Scientist: Which surface of the target, a PBS lyase HEAT-like repeat protein from Methanoregulaceae, does this 66-residue minibinder cover?

The target is: MDDADDNTPDNRLTDQPDNHSARNSARLEHFIAMLSDDDEVSRWKAAEALGRIGDPAAVDELIGALWDDNANVRMKAAWALGQIGDRRAYAPLKRLYRMETERTKEIIEEALERIRRGIAGGER

The starting binder is: MKEVSKEKVIKMAEEVISLLREIVAKYSDKAIILMDFEDVVELYSEYFNKENIKYLFKRYYEIVNQ

A model of the two together, with the target as the first chain:
Amino acid sequence: MDDADDNTPDNRLTDQPDNHSARNSARLEHFIAMLSDDDEVSRWKAAEALGRIGDPAAVDELIGALWDDNANVRMKAAWALGQIGDRRAYAPLKRLYRMETERTKEIIEEALERIRRGIAGGER
Amino acid sequence: MKEVSKEKVIKMAEEVISLLREIVAKYSDKAIILMDFEDVVELYSEYFNKENIKYLFKRYYEIVNQ
Repeated sequence: MDDADDNTPDNRLTDQPDNHSARNSARLEHFIAMLSDDDEVSRWKAAEALGRIGDPAAVDELIGALWDDNANVRMKAAWALGQIGDRRAYAPLKRLYRMETERTKEIIEEALERIRRGIAGGER
Repeated sequence: MKEVSKEKVIKMAEEVISLLREIVAKYSDKAIILMDFEDVVELYSEYFNKENIKYLFKRYYEIVNQ
């Protein structure tokens, strides 16, 4: 499941991946692969992890997860895209909004707002 | 309205076009492409005047129909 190898043991675990791009890429690839797991719990946990990592490289895979059969996966994917803040997600999130239930719409609205706030300031 | 330099508006317009190219690369259904493009234009709309928006839709037509 979490076979990402936990950032290799030759160094201390860090939440600051900007110094270790190869290790961060392996961790990112691990969670991206989990978005296609047969188990929906694995899929929404992957979406959550990708949102916490915040790397735009996962955006296309998370956009795909917006159409997952499982509502929790869709909700976590929307939340994660809002955390990442990449403009590529704006139109897909608007499409999902038109189809979703009240609970998920609130998460989508926050994600859309996070993306909008990034436009004027250039900050993520 | 927020004060935004002409250079930043140009960059925003370039970003909209870049996003359109990604949309076109991902989808073949023109209705989906148009809907997504309209949403991307809306994301930036408070920074664009009418001529910017007209330019963007002209670019949309050119890119989608090539």

Colleague: It covers a helical face where the target's positively charged R87, R88, K94, R95 and R98 lie near a more hydrophobic patch formed by Y90, I115 and I119. All structures and binding effects here come from computation, not measurement.

Scientist: Each round mutates the current lead, initially the starting binder. What does L19Y do in helix 1?

Colleague: The modelled interaction gets much weaker. L19 rests against the target's R87 and R88, whose long side chains offer nonpolar surface. Tyrosine may be too bulky there, but the variant has no reliable docked position to confirm that. Leucine stays.

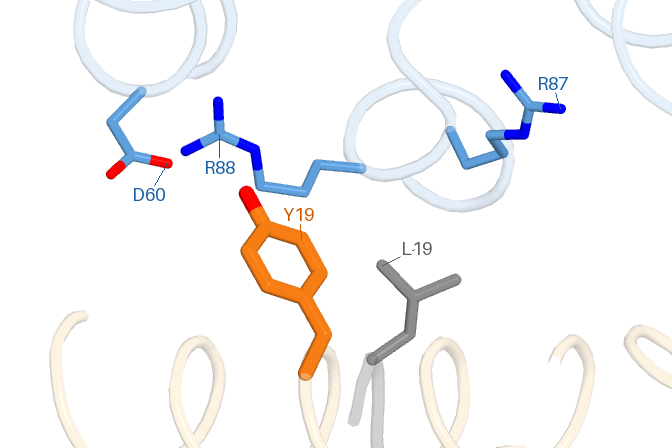
L19Y is overlaid on the earlier pose near target D60, R87 and R88, with the old side chain gray, the new one orange and target residues blue. Only one of the repeated predictions is pictured each time, with dashes for its possible hydrogen bonds; the text counts only contacts that most of the models share.

Scientist: What about D36H, in helix 2?

Colleague: It greatly weakens the modelled interaction. D36 touches the target's A91 and forms a salt bridge with R95. The variant's placement is uncertain, but histidine, larger and mostly neutral, probably cannot replace that charge pairing.

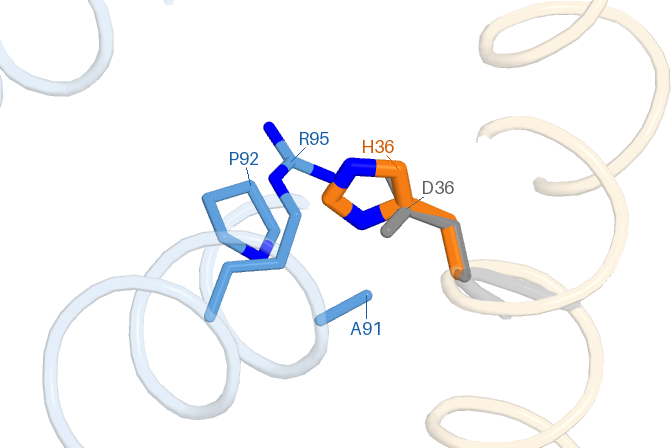
D36H is overlaid on the earlier pose beside target A91, P92 and R95.

Scientist: And its neighbour, M35Q?

Colleague: The modelled interaction gets stronger, and this becomes the current lead. M35 lies against the target's R95 and R98, whereas Q35 contacts only R98. A polar amide may suit these charged surroundings better, though the contacts alone don't explain the gain.

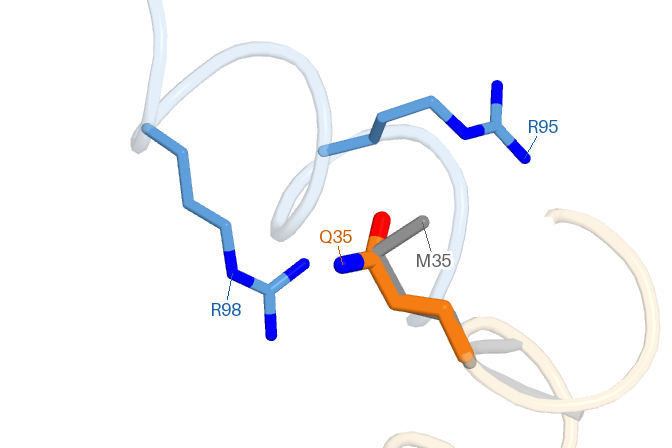
M35Q is shown with target R95 and R98.

Scientist: With Q35 in place, how does E14D in helix 1 fare?

Colleague: Predicted binding is about the same, so the mutation isn't kept. It shortens an acidic side chain, and neither version has a lasting contact with the target.

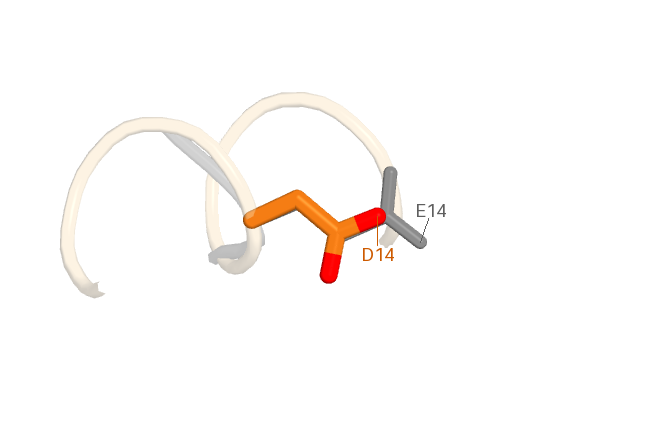
E14D is shown with no target residue close enough to draw.

Scientist: What happens with D39Y in helix 2?

Colleague: A much weaker modelled interaction results. D39 sits against the target's A91 and K94 and makes a salt bridge to R98. Tyrosine removes the charge and adds a large ring. Either could be responsible, and the variant cannot be placed dependably.

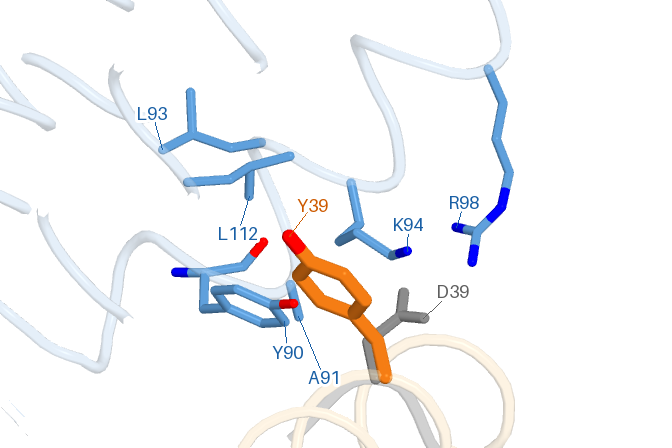
D39Y is overlaid on the earlier pose among target residues including Y90, A91, K94 and R98.

Scientist: How about E22D in helix 1?

Colleague: The modelled interaction hardly changes, and E22 stays. Glutamate reaches the target's R88, while the shorter aspartate loses steady contact. That suggests glutamate's contact contributes little, despite the opposite charges.

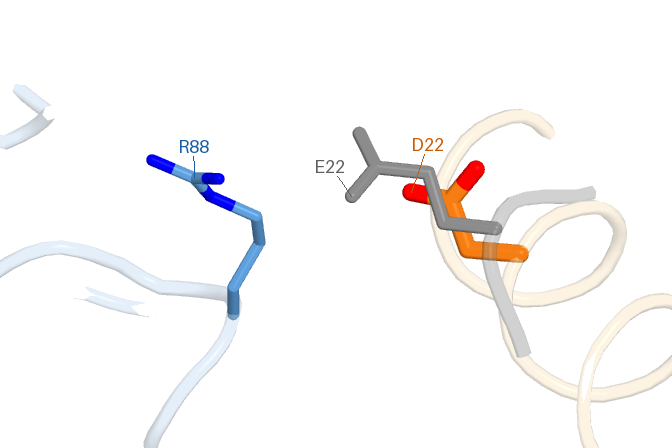
E22D is shown with target R88.

Scientist: What does D36M do in helix 2?

Colleague: It leaves the modelled interaction far weaker, with no trustworthy bound arrangement. Methionine could offer the target's A91 a nonpolar surface, but cannot form aspartate's salt bridge with R95. Together with histidine, it points to a need for a small, negatively charged side chain.

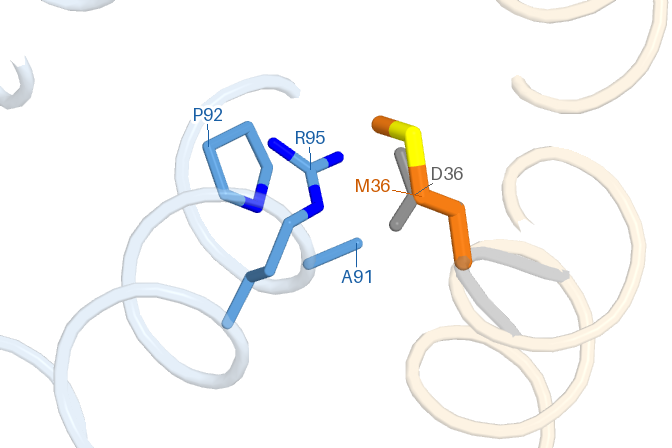
D36M is overlaid on the earlier pose beside target A91, P92 and R95.

Scientist: And E22Y in helix 1?

Colleague: The modelled interaction gets much stronger, so Y22 joins Q35 in the current lead. Tyrosine keeps the contact with the target's R88 and also reaches D60, lying against it and forming a hydrogen bond. The ring plausibly suits arginine's flat end, while the hydroxyl can donate to an aspartate that glutamate would repel. Elsewhere, the binder's D36 gains packing against the target's R95.

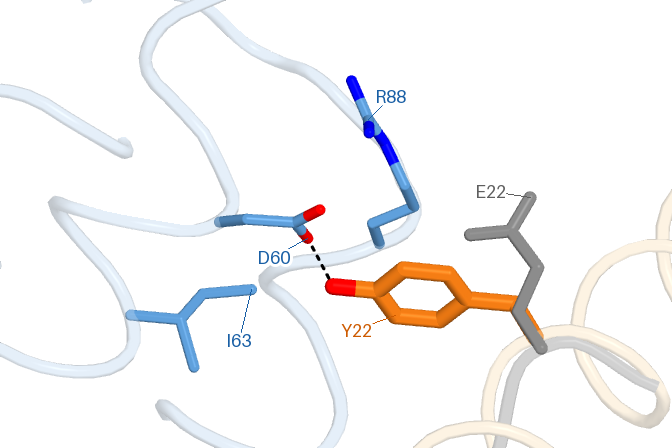
E22Y is shown with target D60, I63 and R88.

Scientist: What comes of Y61K in helix 3?

Colleague: There is no clear change in predicted binding, and Y61 remains. Swapping a ring for a positive charge is chemically substantial, but neither residue engages the target consistently.

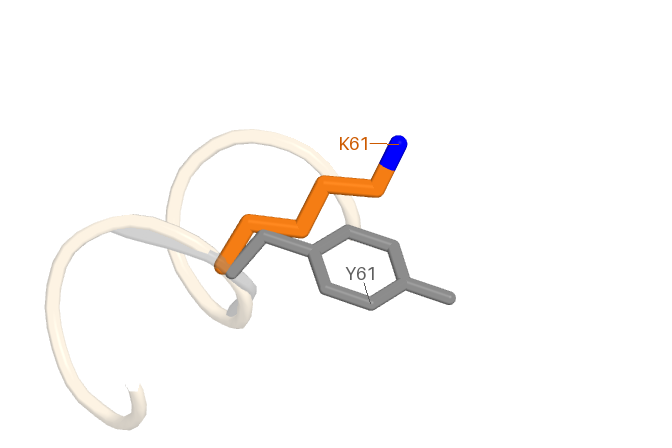
Y61K is shown with no target residue within drawing range.

Scientist: How does L43W in helix 2 turn out?

Colleague: The modelled interaction weakens sharply. L43 nestles among the target's Y90, I115, R116 and I119. Tryptophan is hydrophobic too, so its size or shape is the likely problem, although the variant's bound position is unresolved.

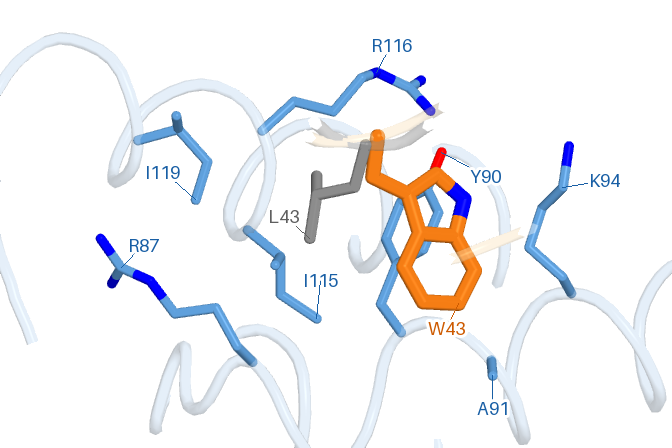
L43W is overlaid on the earlier pose among target residues including Y90, I115, R116 and I119.

Scientist: What about Y22M in helix 1?

Colleague: That makes the modelled interaction much weaker, so tyrosine stays. Methionine still touches the target's R88, but loses both the packing and the hydrogen bond with D60. The binder's D36 also loses its packing against the target's R95. Since glutamate and methionine both contact R88, tyrosine's advantage seems to lie in spanning R88 and D60.

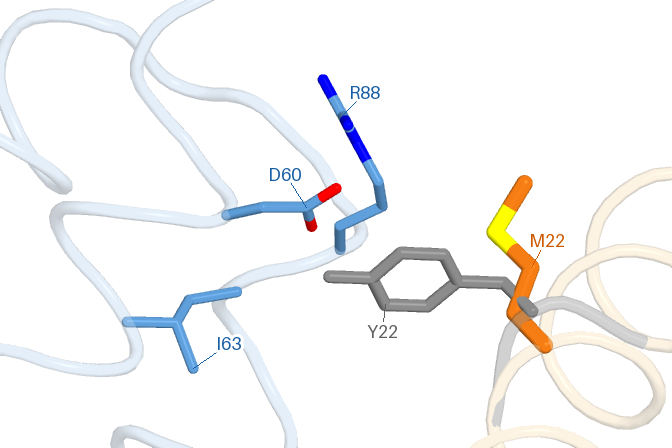
Y22M is shown with target D60, I63 and R88.

Scientist: And the charge reversal K8E in helix 1?

Colleague: The modelled interaction holds roughly level, and K8 stays. In the current lead, lysine only grazes the target's A120, and glutamate makes no persistent contact. Adding negative charge apparently isn't enough without a partner in reach.

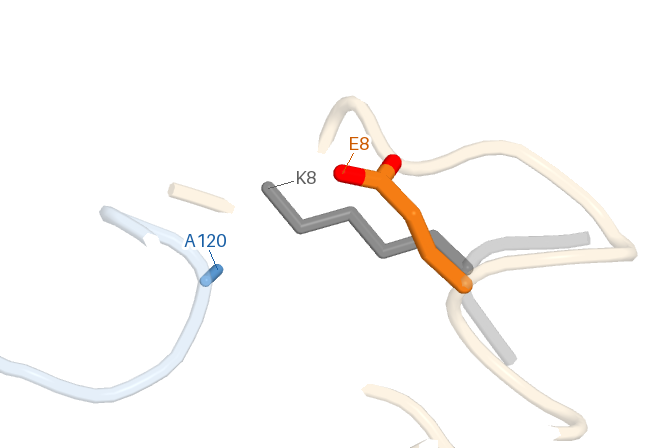
K8E is shown with target A120.

Scientist: What does M12F do in the same helix?

Colleague: Predicted binding stays much as it is, so the mutation isn't adopted. Methionine just brushes the target's I119, and phenylalanine settles against it more fully. The contacts don't explain why that brings no gain.

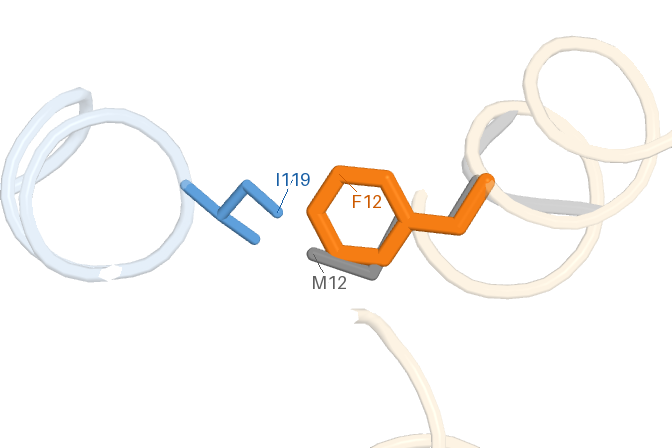
M12F is shown with target I119.

Scientist: How about S18A, also in helix 1?

Colleague: It makes little difference to the modelled interaction, and serine remains. Neither residue holds a target contact, so removing the hydroxyl costs no steady hydrogen bond across the interface.

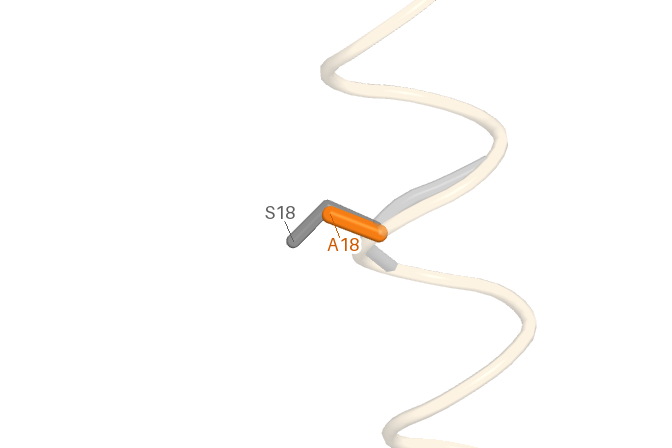
S18A is shown with no target residue near enough to include.

Scientist: What happens with R59Q in helix 3?

Colleague: The modelled interaction is essentially unchanged, and R59 stays. Removing a positive charge could matter near this arginine-rich face, but neither side chain maintains contact with it.

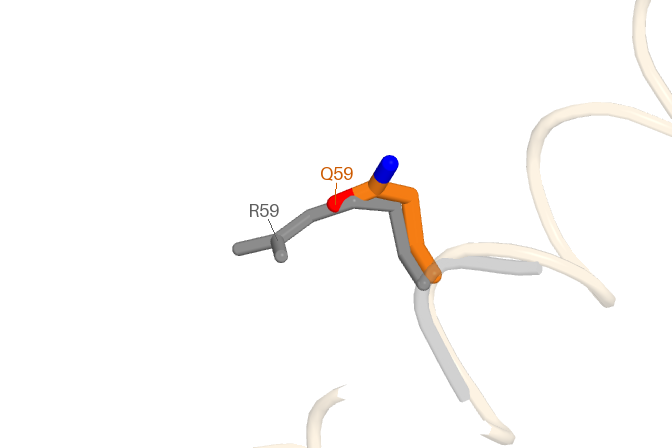
R59Q is shown with no target residue close enough to draw.

Scientist: And N52Q in that helix?

Colleague: Predicted binding is similar, so N52 stays. The amide side chain grows by one carbon and has no stable target contact at either length.

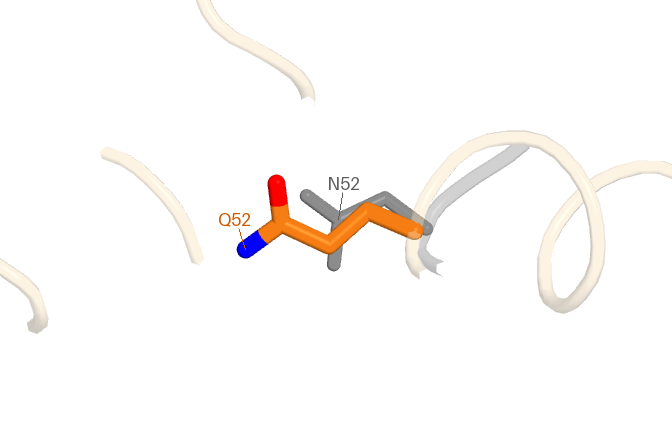
N52Q is shown with no target residue within drawing range.

Scientist: How does F57Y in helix 3 fare?

Colleague: The modelled interaction is neither clearly stronger nor weaker, and F57 remains. The ring has no sustained target contact, with or without the hydroxyl.

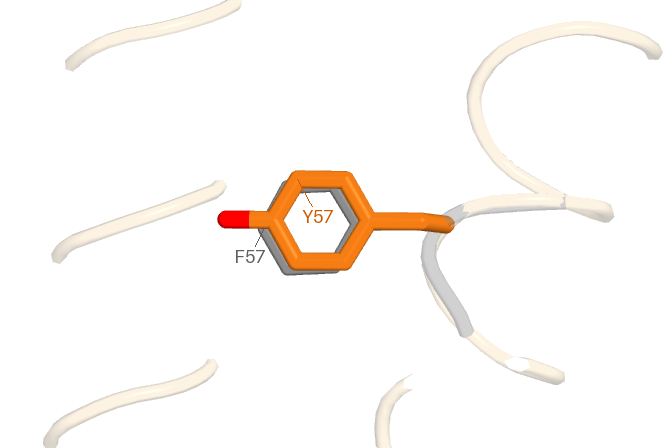
F57Y is shown with no target residue near enough to include.

Scientist: Which design comes out best overall?

Colleague: The one carrying M35Q and E22Y. Its modelled interaction is much stronger than the starting binder's, and its interface is predicted with confidence.

Its sequence is: MKEVSKEKVIKMAEEVISLLRYIVAKYSDKAIILQDFEDVVELYSEYFNKENIKYLFKRYYEIVNQ

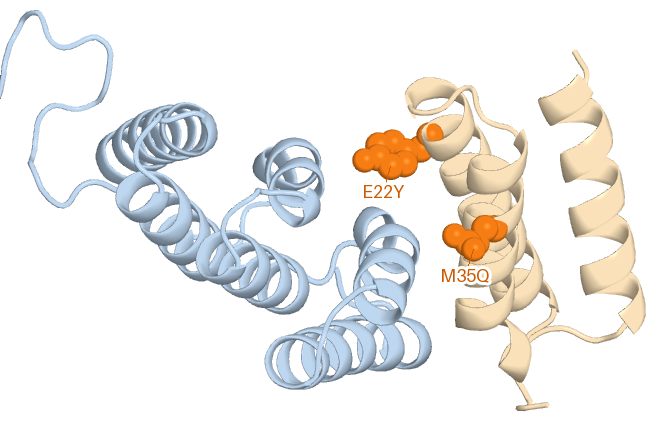
The whole final complex has the target in pale blue and the binder in pale orange, with the binder's changed side chains, Y22 and Q35, as orange spheres.

Scientist: So what does this target want from a binder?

Colleague: The predictions favor aspartates at binder positions 36 and 39, paired with the target's R95 and R98, and glutamine over methionine at 35. They favor tyrosine at 22, spanning the target's D60 and R88. Leucine suits both 19, against the target's R87 and R88, and 43, in the hydrophobic patch. The binder's Y27 and E42 add hydrogen bonds, and its Y44 and Y47 cover the target's I119, though no mutation tests those four.

The predictions argue against large aromatics at 19, 39 or 43, giving up either aspartate, and losing the reach from position 22 to the target's D60. The mutations at the fringe of the interface or in helix 3 leave expected binding about where it is.